The target is an Rrf2 family transcriptional regulator from Ignavibacteriota.

Target sequence: MASFFSKKCEYGLQAVIYLASKQENRLCSAKEISEELNIPKEFISKILQDLTDKGIIFSRKGRDGGFKLAINADEIKLIDIIKAVDGLDIFKRCILGFHNCKNFKKCFLQDEWQNILNQTYNMLSNETVGNFRERIYHT

Starting nanobody binder, numbered sequentially along the chain: DVQLQESGGGLVQAGGSLRLSCAASGSISSLDAIGWWRQAPGKEREFVARISRDGSTALADSVKGRFTISIDSAENTLALQMNRLKPEDTAVYYCFAVDDSSYWGQGTQVTVSS

Co-folded model of the target and the binder:
């Protein structure tokens, strides 16, 4: 079964959670993030720029530069990251993959699928990076 | 440690202008960045604009060309000039600041009527 999230979205989530694990919100280079998460540097660099453009992370140029959270981890919802990297169209996708589901206007399957997508959206809207980080890296 | 207080919100007709201010309790020059987020009813919050310590600015695509962010060093205040306002700009606008931590104001309501 294919992943619900794109690879770009998965890596964006991982990058933000990684940055959230750093003491005192220190700056991390794209090279560090690439190596620690085993993500190609050119791919993670583009994702980090998208997150910076949307205000989720802050970037500083120069020798001592890098990336860090621009918002406290306890205030970053998982849905914020998904929106920043991929947008929210995934929560409106046709279950059967047709780009014109209007041809199946009376399709009960699509109505039930939309309910599941709405519940998934709500779950991600209520979960924060800080809470999720604690569950993954908790001692 | 840094306290932020927004002002300048209100009701304005579409096409109009409004200027928001944010007063900071400490020197703005000591922050990594200071800026604005907004939240419309029933929606997730949205980045609007930021100005960094090095003077560089970032604005969301939805407000580029209409909003201008600036700092008044003499008054130690952040400003957001909002021109050609649309009903879609209706939201609570929050001042935020970043150094080793993040800080938020309590928000100011902006309402744009059609």
């Amino acid at each position: 079964m294919a992943s619900f999230f794109s690879k770009k979205c998965e890596y964006g989530l991982q990058a933000v959670i990684y940055l959230a694990s750093k003491q005192e919100n220190r700056l991390c280079s794209a090279k560090e993030i690439s190596e620690e998460l085993n993500i190609p540097k050119e791919f993670i660099s583009k994702i980090l720029q998208d997150l910076t453009d949307k205000g989720i992370i802050f970037s500083r140029k120069g020798r001592d530069g890098g990336f860090k959270l621009a918002i406290n981890a306890d205030e970053i919802k998982l849905i914020d990251i998904i929106k920043a990297v991929d947008g929210l169209d995934i929560f409106k996708r046709c279950i059967l993959g047709f780009h014109n589901c209007k041809n199946f206007k009376k399709c009960f399957l699509q109505d039930e699928w939309q309910n599941i997508l709405n519940q998934t959206y709500n779950m991600l809207s209520n979960e924060t990076v800080g809470n999720f980080r604690e569950r993954i890296y908790h001692t | 440690d840094v306290q932020l207080q927004e002002s300048g919100g209100g009701l304005v007709q579409a096409g109009g202008s409004l200027r928001l201010s944010c007063a900071a309790s400490g020197s703005i020059s000591s922050l990594d960045a200071i800026g604005w987020w907004r939240q419309a009813p029933g929606k997730e919050r949205e980045f609007v604009a930021r100005i960094s310590r090095d003077g560089s600015t970032a604005l969301a695509d939805s407000v580029k060309g209409r909003f201008t962010i600036s700092i008044d060093s003499a008054e130690n205040t952040l400003a957001l000039q909002m021109n050609r306002l649309k009903p879609e700009d209706t939201a609570v606008y929050y001042c935020f600041a970043v150094d080793d931590s993040s800080y938020w104001g309590q928000g100011t309501q902006v309402t744009v009527s059609s």

All complexes described here are computer models, so every binding outcome is a prediction rather than a measurement.

The first trial makes the substitution S101->N in the binder's CDR3, and predicted binding is essentially unchanged. Neither serine nor asparagine keeps a steady contact with the target, so exchanging these small polar residues seems to matter little. Binder W104 loses its packing against target I71, at no evident cost. The starting design remains the parent sequence, the best so far and the basis for the next comparison.

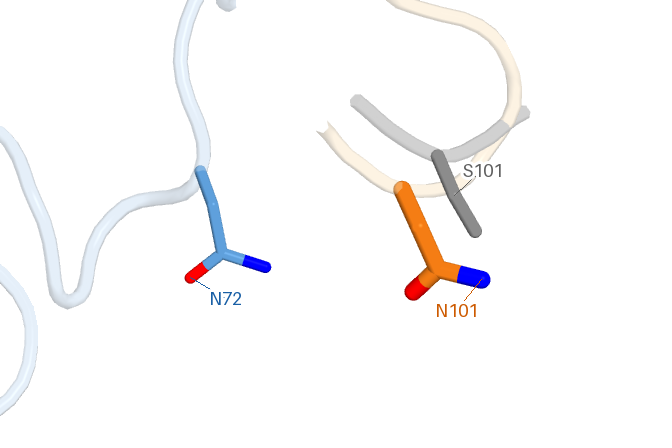
Binder S101->N near target N72, with the old side chain in gray, the new one in orange and the target in blue. Only one of the repeated predictions is pictured each time, with dashes for its possible hydrogen bonds; the text counts only contacts that most of the models share.

Trial 2 tries V98->D, also in CDR3, and gives a predicted loss. The valine rests against target A70, a small nonpolar residue, whereas the aspartate variant cannot be placed on the target with confidence. A carboxylate is costly to strip of water, and an alanine side chain offers nothing in return, which may explain the result. V98 stays.

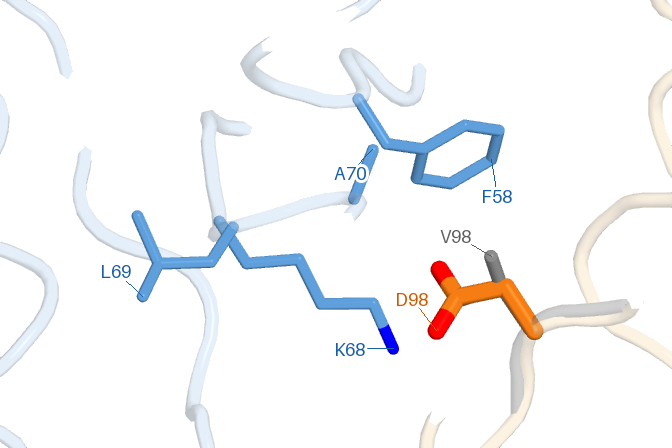
V98->D laid onto the parent's pose, with target F58, K68, L69 and A70.

With S52->D in CDR2, trial 3 improves the modelled interface. The serine only grazes target F58, while the slightly larger aspartate sits against it. Fuller contact with this aromatic residue is a plausible source of the gain, and no salt bridge appears for the new charge. D52 enters the parent sequence.

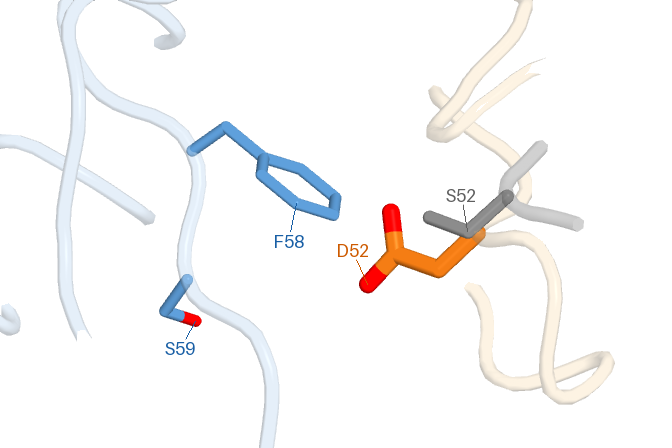
S52->D with target F58 and S59.

Trial 4 tests V98->R, and predicted binding is much weaker. The valine's contact with target A70 gives way to a complex with no reliable arrangement. Since both an acid and a base do poorly here, the site probably prefers a compact, uncharged side chain, and arginine's length may add crowding. The substitution is dropped.

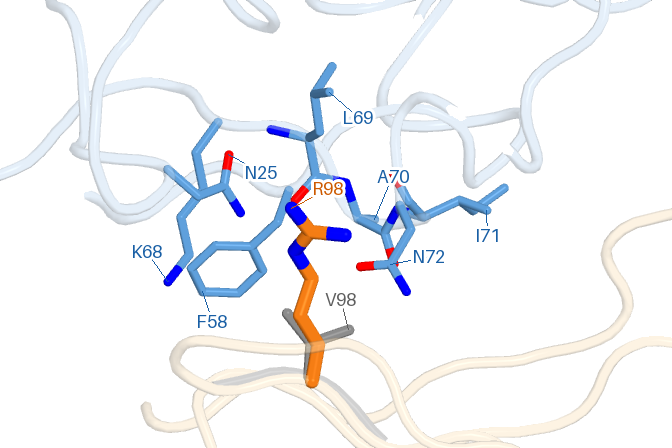
V98->R laid onto the parent's pose, with target N25, F58 and K68 through N72.

Trial 5 combines A58->I in CDR2 with D100->Q and S101->N in CDR3, for a predicted gain. Binder A58 has no steady partner, but isoleucine reaches target D53. Q100 brushes target E24 and N25, as the aspartate does, and now K68 too, while N101 stays out of steady contact. Binder R50 also gains a hydrogen bond to the backbone of target I57.

The added packing could help, as could removing a negative charge near target E24. S101->N is neutral alone in trial 1, but the credit here cannot be divided. All three substitutions are carried forward.

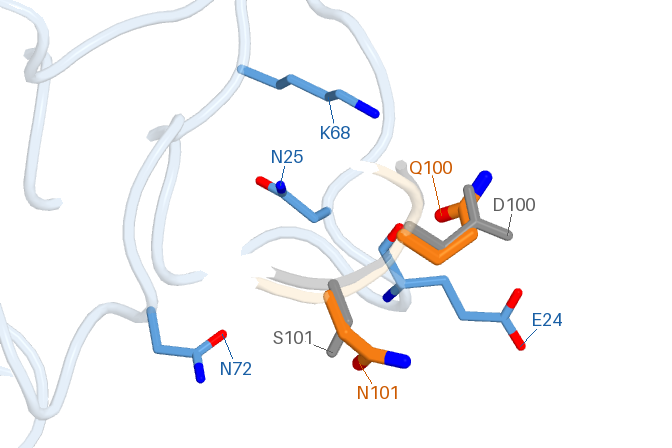
D100->Q and S101->N with target E24, N25, K68 and N72.

In trial 6, R50->I and D52->E in CDR2 accompany F96->W in CDR3, and the modelled interface deteriorates sharply. In the parent sequence, R50 bonds to the backbone of target I57, D52 lies against target F58, and F96 just reaches target A70. The variant has no dependable pose. Isoleucine cannot supply arginine's side-chain hydrogen bond, and the other two substitutions add bulk, so any of them could be responsible. None is kept.

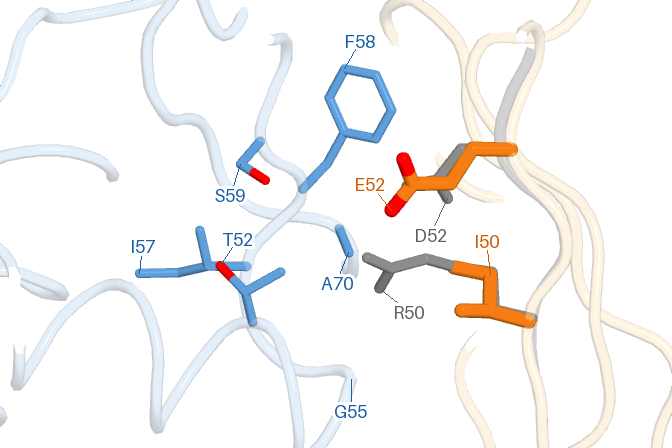
R50->I and D52->E laid onto the parent's pose, with target T52, G55, I57, F58, S59 and A70.

Trial 7 makes I58->F alone, and predicted binding is weaker. The isoleucine contacts target D53, whereas the phenyl ring meets target T52. Binder R50 shifts too, trading its hydrogen bond to the backbone of target I57 for one to the backbone of T52. The larger, flat ring seems to rearrange this part of the interface unfavorably, and I58 is retained.

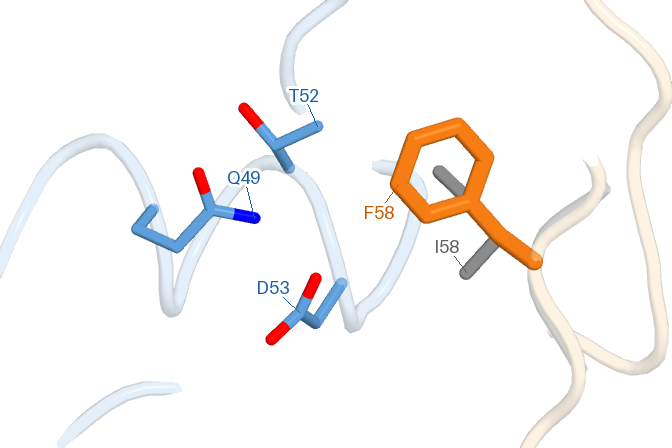
I58->F with target Q49, T52 and D53.

A large predicted loss follows in trial 8 from D52->M, I58->T and D99->W. In the parent sequence, these positions contact target F58, contact target D53 and hydrogen-bond through the backbone to target K68, respectively. The variant's placement is too uncertain to show what becomes of those interactions, and no single substitution can be blamed. The parent sequence stands.

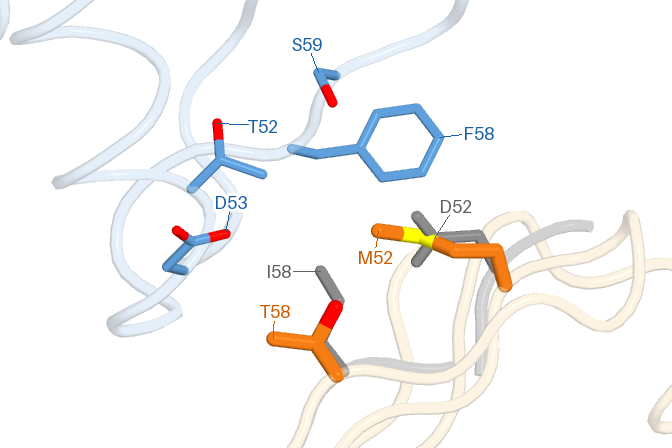
I58->T and D52->M with target T52, D53, F58 and S59.

Trial 9 reverses a charge in CDR3 with D99->K, and predicted binding is much stronger. Both residues make the same backbone hydrogen bond to target K68, so the visible changes lie elsewhere in the loop. Binder Q100 now settles against target E24 and bonds through its backbone to target N25, and binder S102 adds a backbone hydrogen bond to target N72.

The lysine side chain has no direct partner of its own. The effect is therefore probably indirect, perhaps through a better-seated loop once the negative charge is gone. K99 joins the parent sequence.

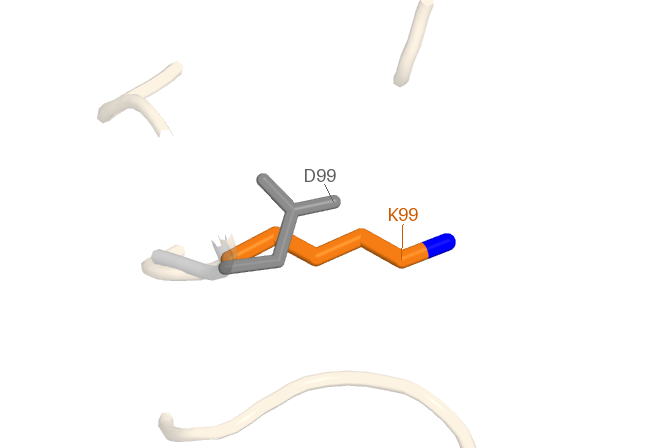
D99->K, with no target residue close enough to be drawn.

Trial 10 applies D52->S, I58->Y and Q100->D, and the modelled interface deteriorates. Contact thins at each position. S52 only skims target F58, Y58 trades firm contact with target D53 for glancing ones with D53, S59 and K61, and D100 keeps just a faint touch on target N25. Binder R50 loses its bond to target I57, although binder N101 gains one to target N72. The result agrees with trials 3 and 7 without separating the substitutions, and all are discarded.

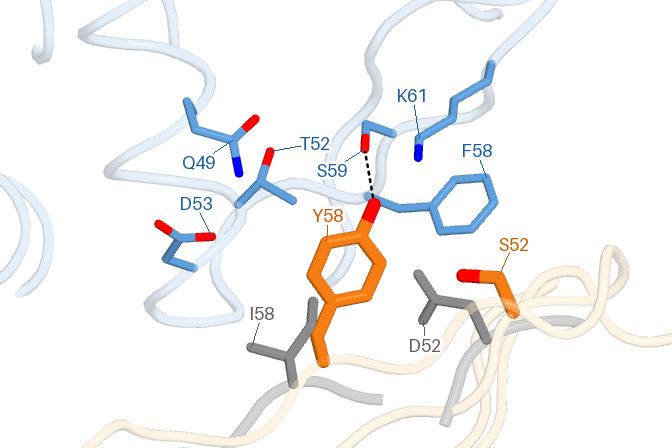
I58->Y and D52->S with target Q49, T52, D53, F58, S59 and K61.

For K99->Y in trial 11, there is no clear predicted gain or loss. The backbone hydrogen bond to target K68 persists. Binder I58 picks up contact with target T52, while binder Q100 loses its packing against target E24. Since neutral tyrosine does about as well as lysine, the gain in trial 9 seems to owe more to removing aspartate than to adding a positive charge. The parent sequence keeps K99.

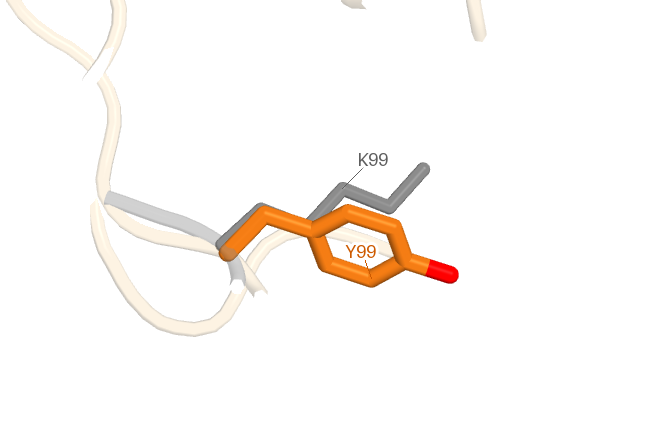
K99->Y, with no target residue near enough to be shown.

Trial 12 moves to CDR1 with D32->S and produces a large predicted loss. The aspartate lies against target F58 and forms salt bridges with target R60 and K68. With serine, the binder finds no well-defined position. A short, neutral hydroxyl cannot pair with those positive charges as a carboxylate does, which suggests that the salt bridges anchor the complex. D32 stays.

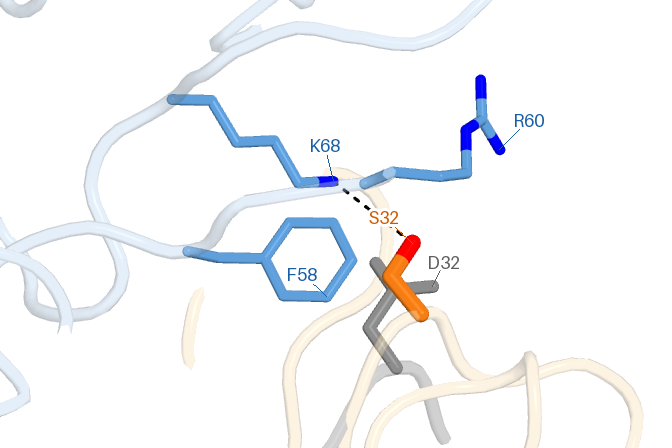
D32->S with target F58, R60 and K68.

Predicted binding is also far weaker in trial 13, with D32->L, and again the pose is unreliable. Leucine resembles aspartate in its branching and might suit target F58, but it leaves target R60 and K68 without their acidic partner. Nonpolar contact apparently cannot replace that charge pairing, and the substitution is set aside.

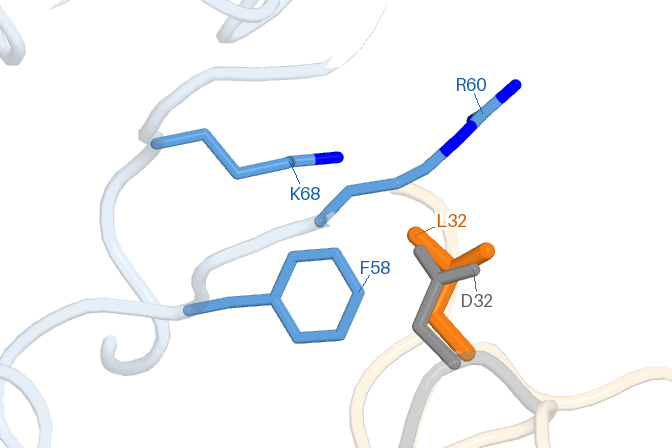
D32->L with target F58, R60 and K68.

Trial 14 keeps the charge with D32->E, and the modelled interface deteriorates markedly. Glutamate preserves the contact with target F58 and the salt bridge to target R60, but the bridge to target K68 disappears. Binder Q100 also loses its packing against target E24. The extra methylene probably puts the carboxylate where it cannot serve both basic residues, so length appears to matter as well as charge. Aspartate is retained.

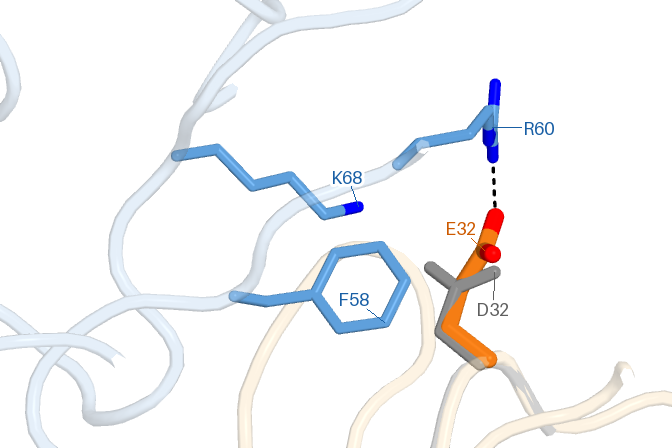
D32->E with target F58, R60 and K68.

Together, I58->A, K99->S and Q100->D give a predicted loss in trial 15. A58 no longer reaches target D53, and D100 makes only light contact with target E24 and N25. S99 keeps the backbone hydrogen bond to target K68. Binder R50 switches from the backbone of target I57 to that of T52, binder S102 loses a hydrogen bond to target E75, and binder V98 gains contact with target F58.

The substitutions at 58 and 100 undo part of trial 5, so the loss is consistent with that earlier gain, though the serine may contribute too. The parent sequence is unchanged.

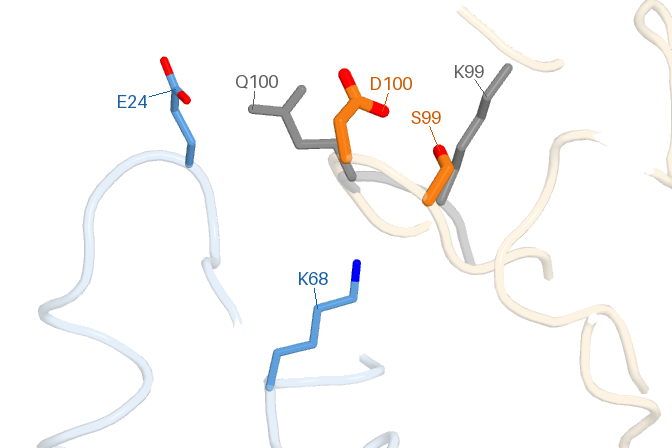
Q100->D and K99->S with target E24 and K68.

Trial 16 tests D32->Q, and predicted binding falls steeply. In place of aspartate's contacts with target F58, R60 and K68, there is no trustworthy pose. Glutamine can form hydrogen bonds, but it is both longer and uncharged. Taken with serine, leucine and glutamate, it points to a specific need for a short acid, and D32 remains.

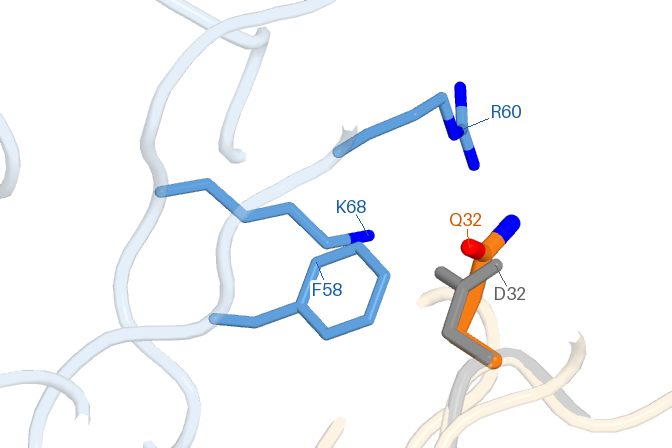
D32->Q laid onto the parent's pose, with target F58, R60 and K68.

In trial 17, A33->L in CDR1 brings a large predicted loss. Both residues contact target F58, but distant interactions change. Binder E44 loses its salt bridge to target K77, and binder Q100 loses its packing against target E24 and its hydrogen bond to N25. Binder R45 and W104 gain packing against target E75. Such scattered changes suggest that the bulkier leucine nudges the whole binder out of position. A33 is kept.

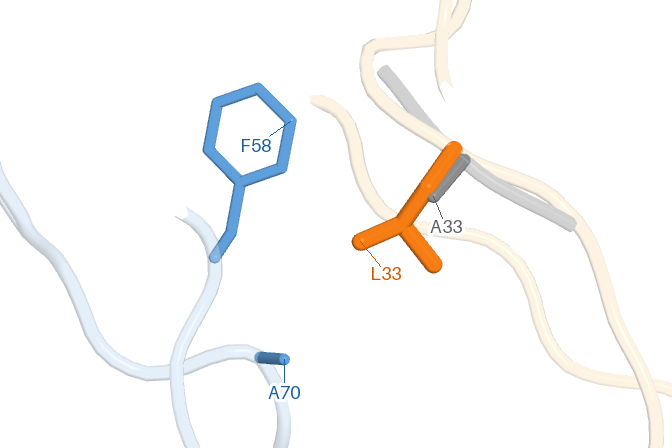
A33->L with target F58 and A70.

Trial 18 makes V98->T, and predicted binding stays about level. Threonine has nearly the shape of valine, keeps the contact with target A70 and adds a hydrogen bond to that residue's backbone. Binder Q100 loses its backbone bond to target N25, which may offset the addition. Position 98 thus accepts some polarity in a compact, uncharged side chain, but the parent sequence keeps valine.

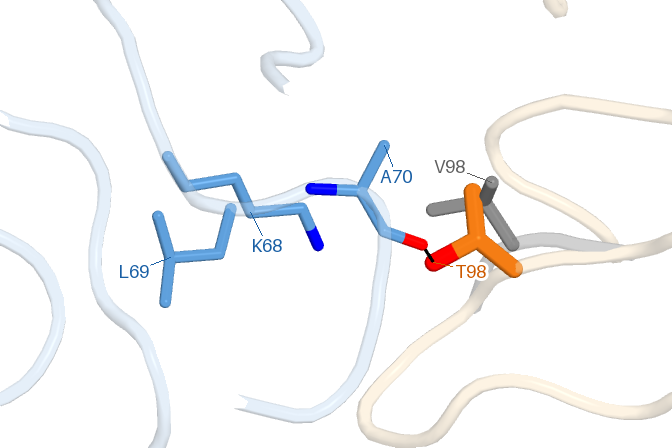
V98->T with target K68, L69 and A70.

The best design overall is the one from trial 9, carrying S52->D, A58->I, D99->K, D100->Q and S101->N. Its predicted binding is much stronger than that of the starting design, although confidence in the modelled interface is only moderate.

Final sequence: DVQLQESGGGLVQAGGSLRLSCAASGSISSLDAIGWWRQAPGKEREFVARIDRDGSTILADSVKGRFTISIDSAENTLALQMNRLKPEDTAVYYCFAVKQNSYWGQGTQVTVSS

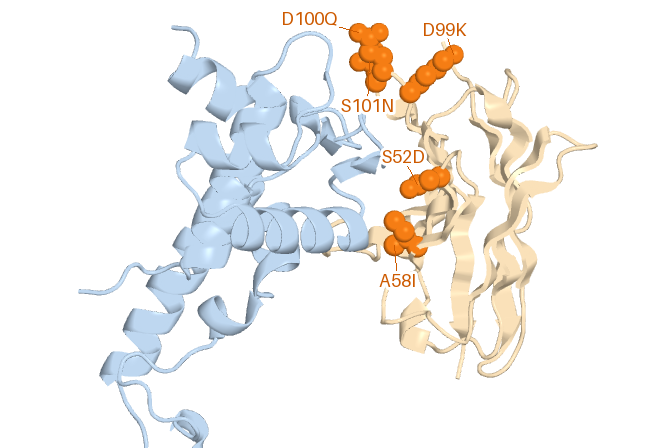
The whole final complex, with the target in pale blue, the binder in pale orange and the side chains that differ from the start as orange spheres.

Against this target, the predictions favor a binder that fits closely around target F58 and pairs with target R60 and K68. That calls for aspartate at binder position 32, a small residue such as alanine at 33, and aspartate over serine at 52. Isoleucine is favored at 58, where it contacts target D53 and accompanies the hydrogen bond from binder R50 to the backbone of target I57.

In CDR3, the predictions favor valine or threonine at 98 against target A70, and lysine or tyrosine over aspartate at 99, whose backbone bonds to target K68. Glutamine at 100 suits target E24 and N25, though it is tested only in combinations, and 101 accepts serine or asparagine. The rest of the modelled interface is untested by substitution: binder W37, S102 and W104 lie against target I71, F47 covers target D53 to G55, E44 pairs with target K77, and R45, S102 and W104 hydrogen-bond to target E75.

The models argue against replacing binder D32, even with glutamate, and against added bulk at 33, an aromatic ring at 58, either charge at 98, or aspartate at 99.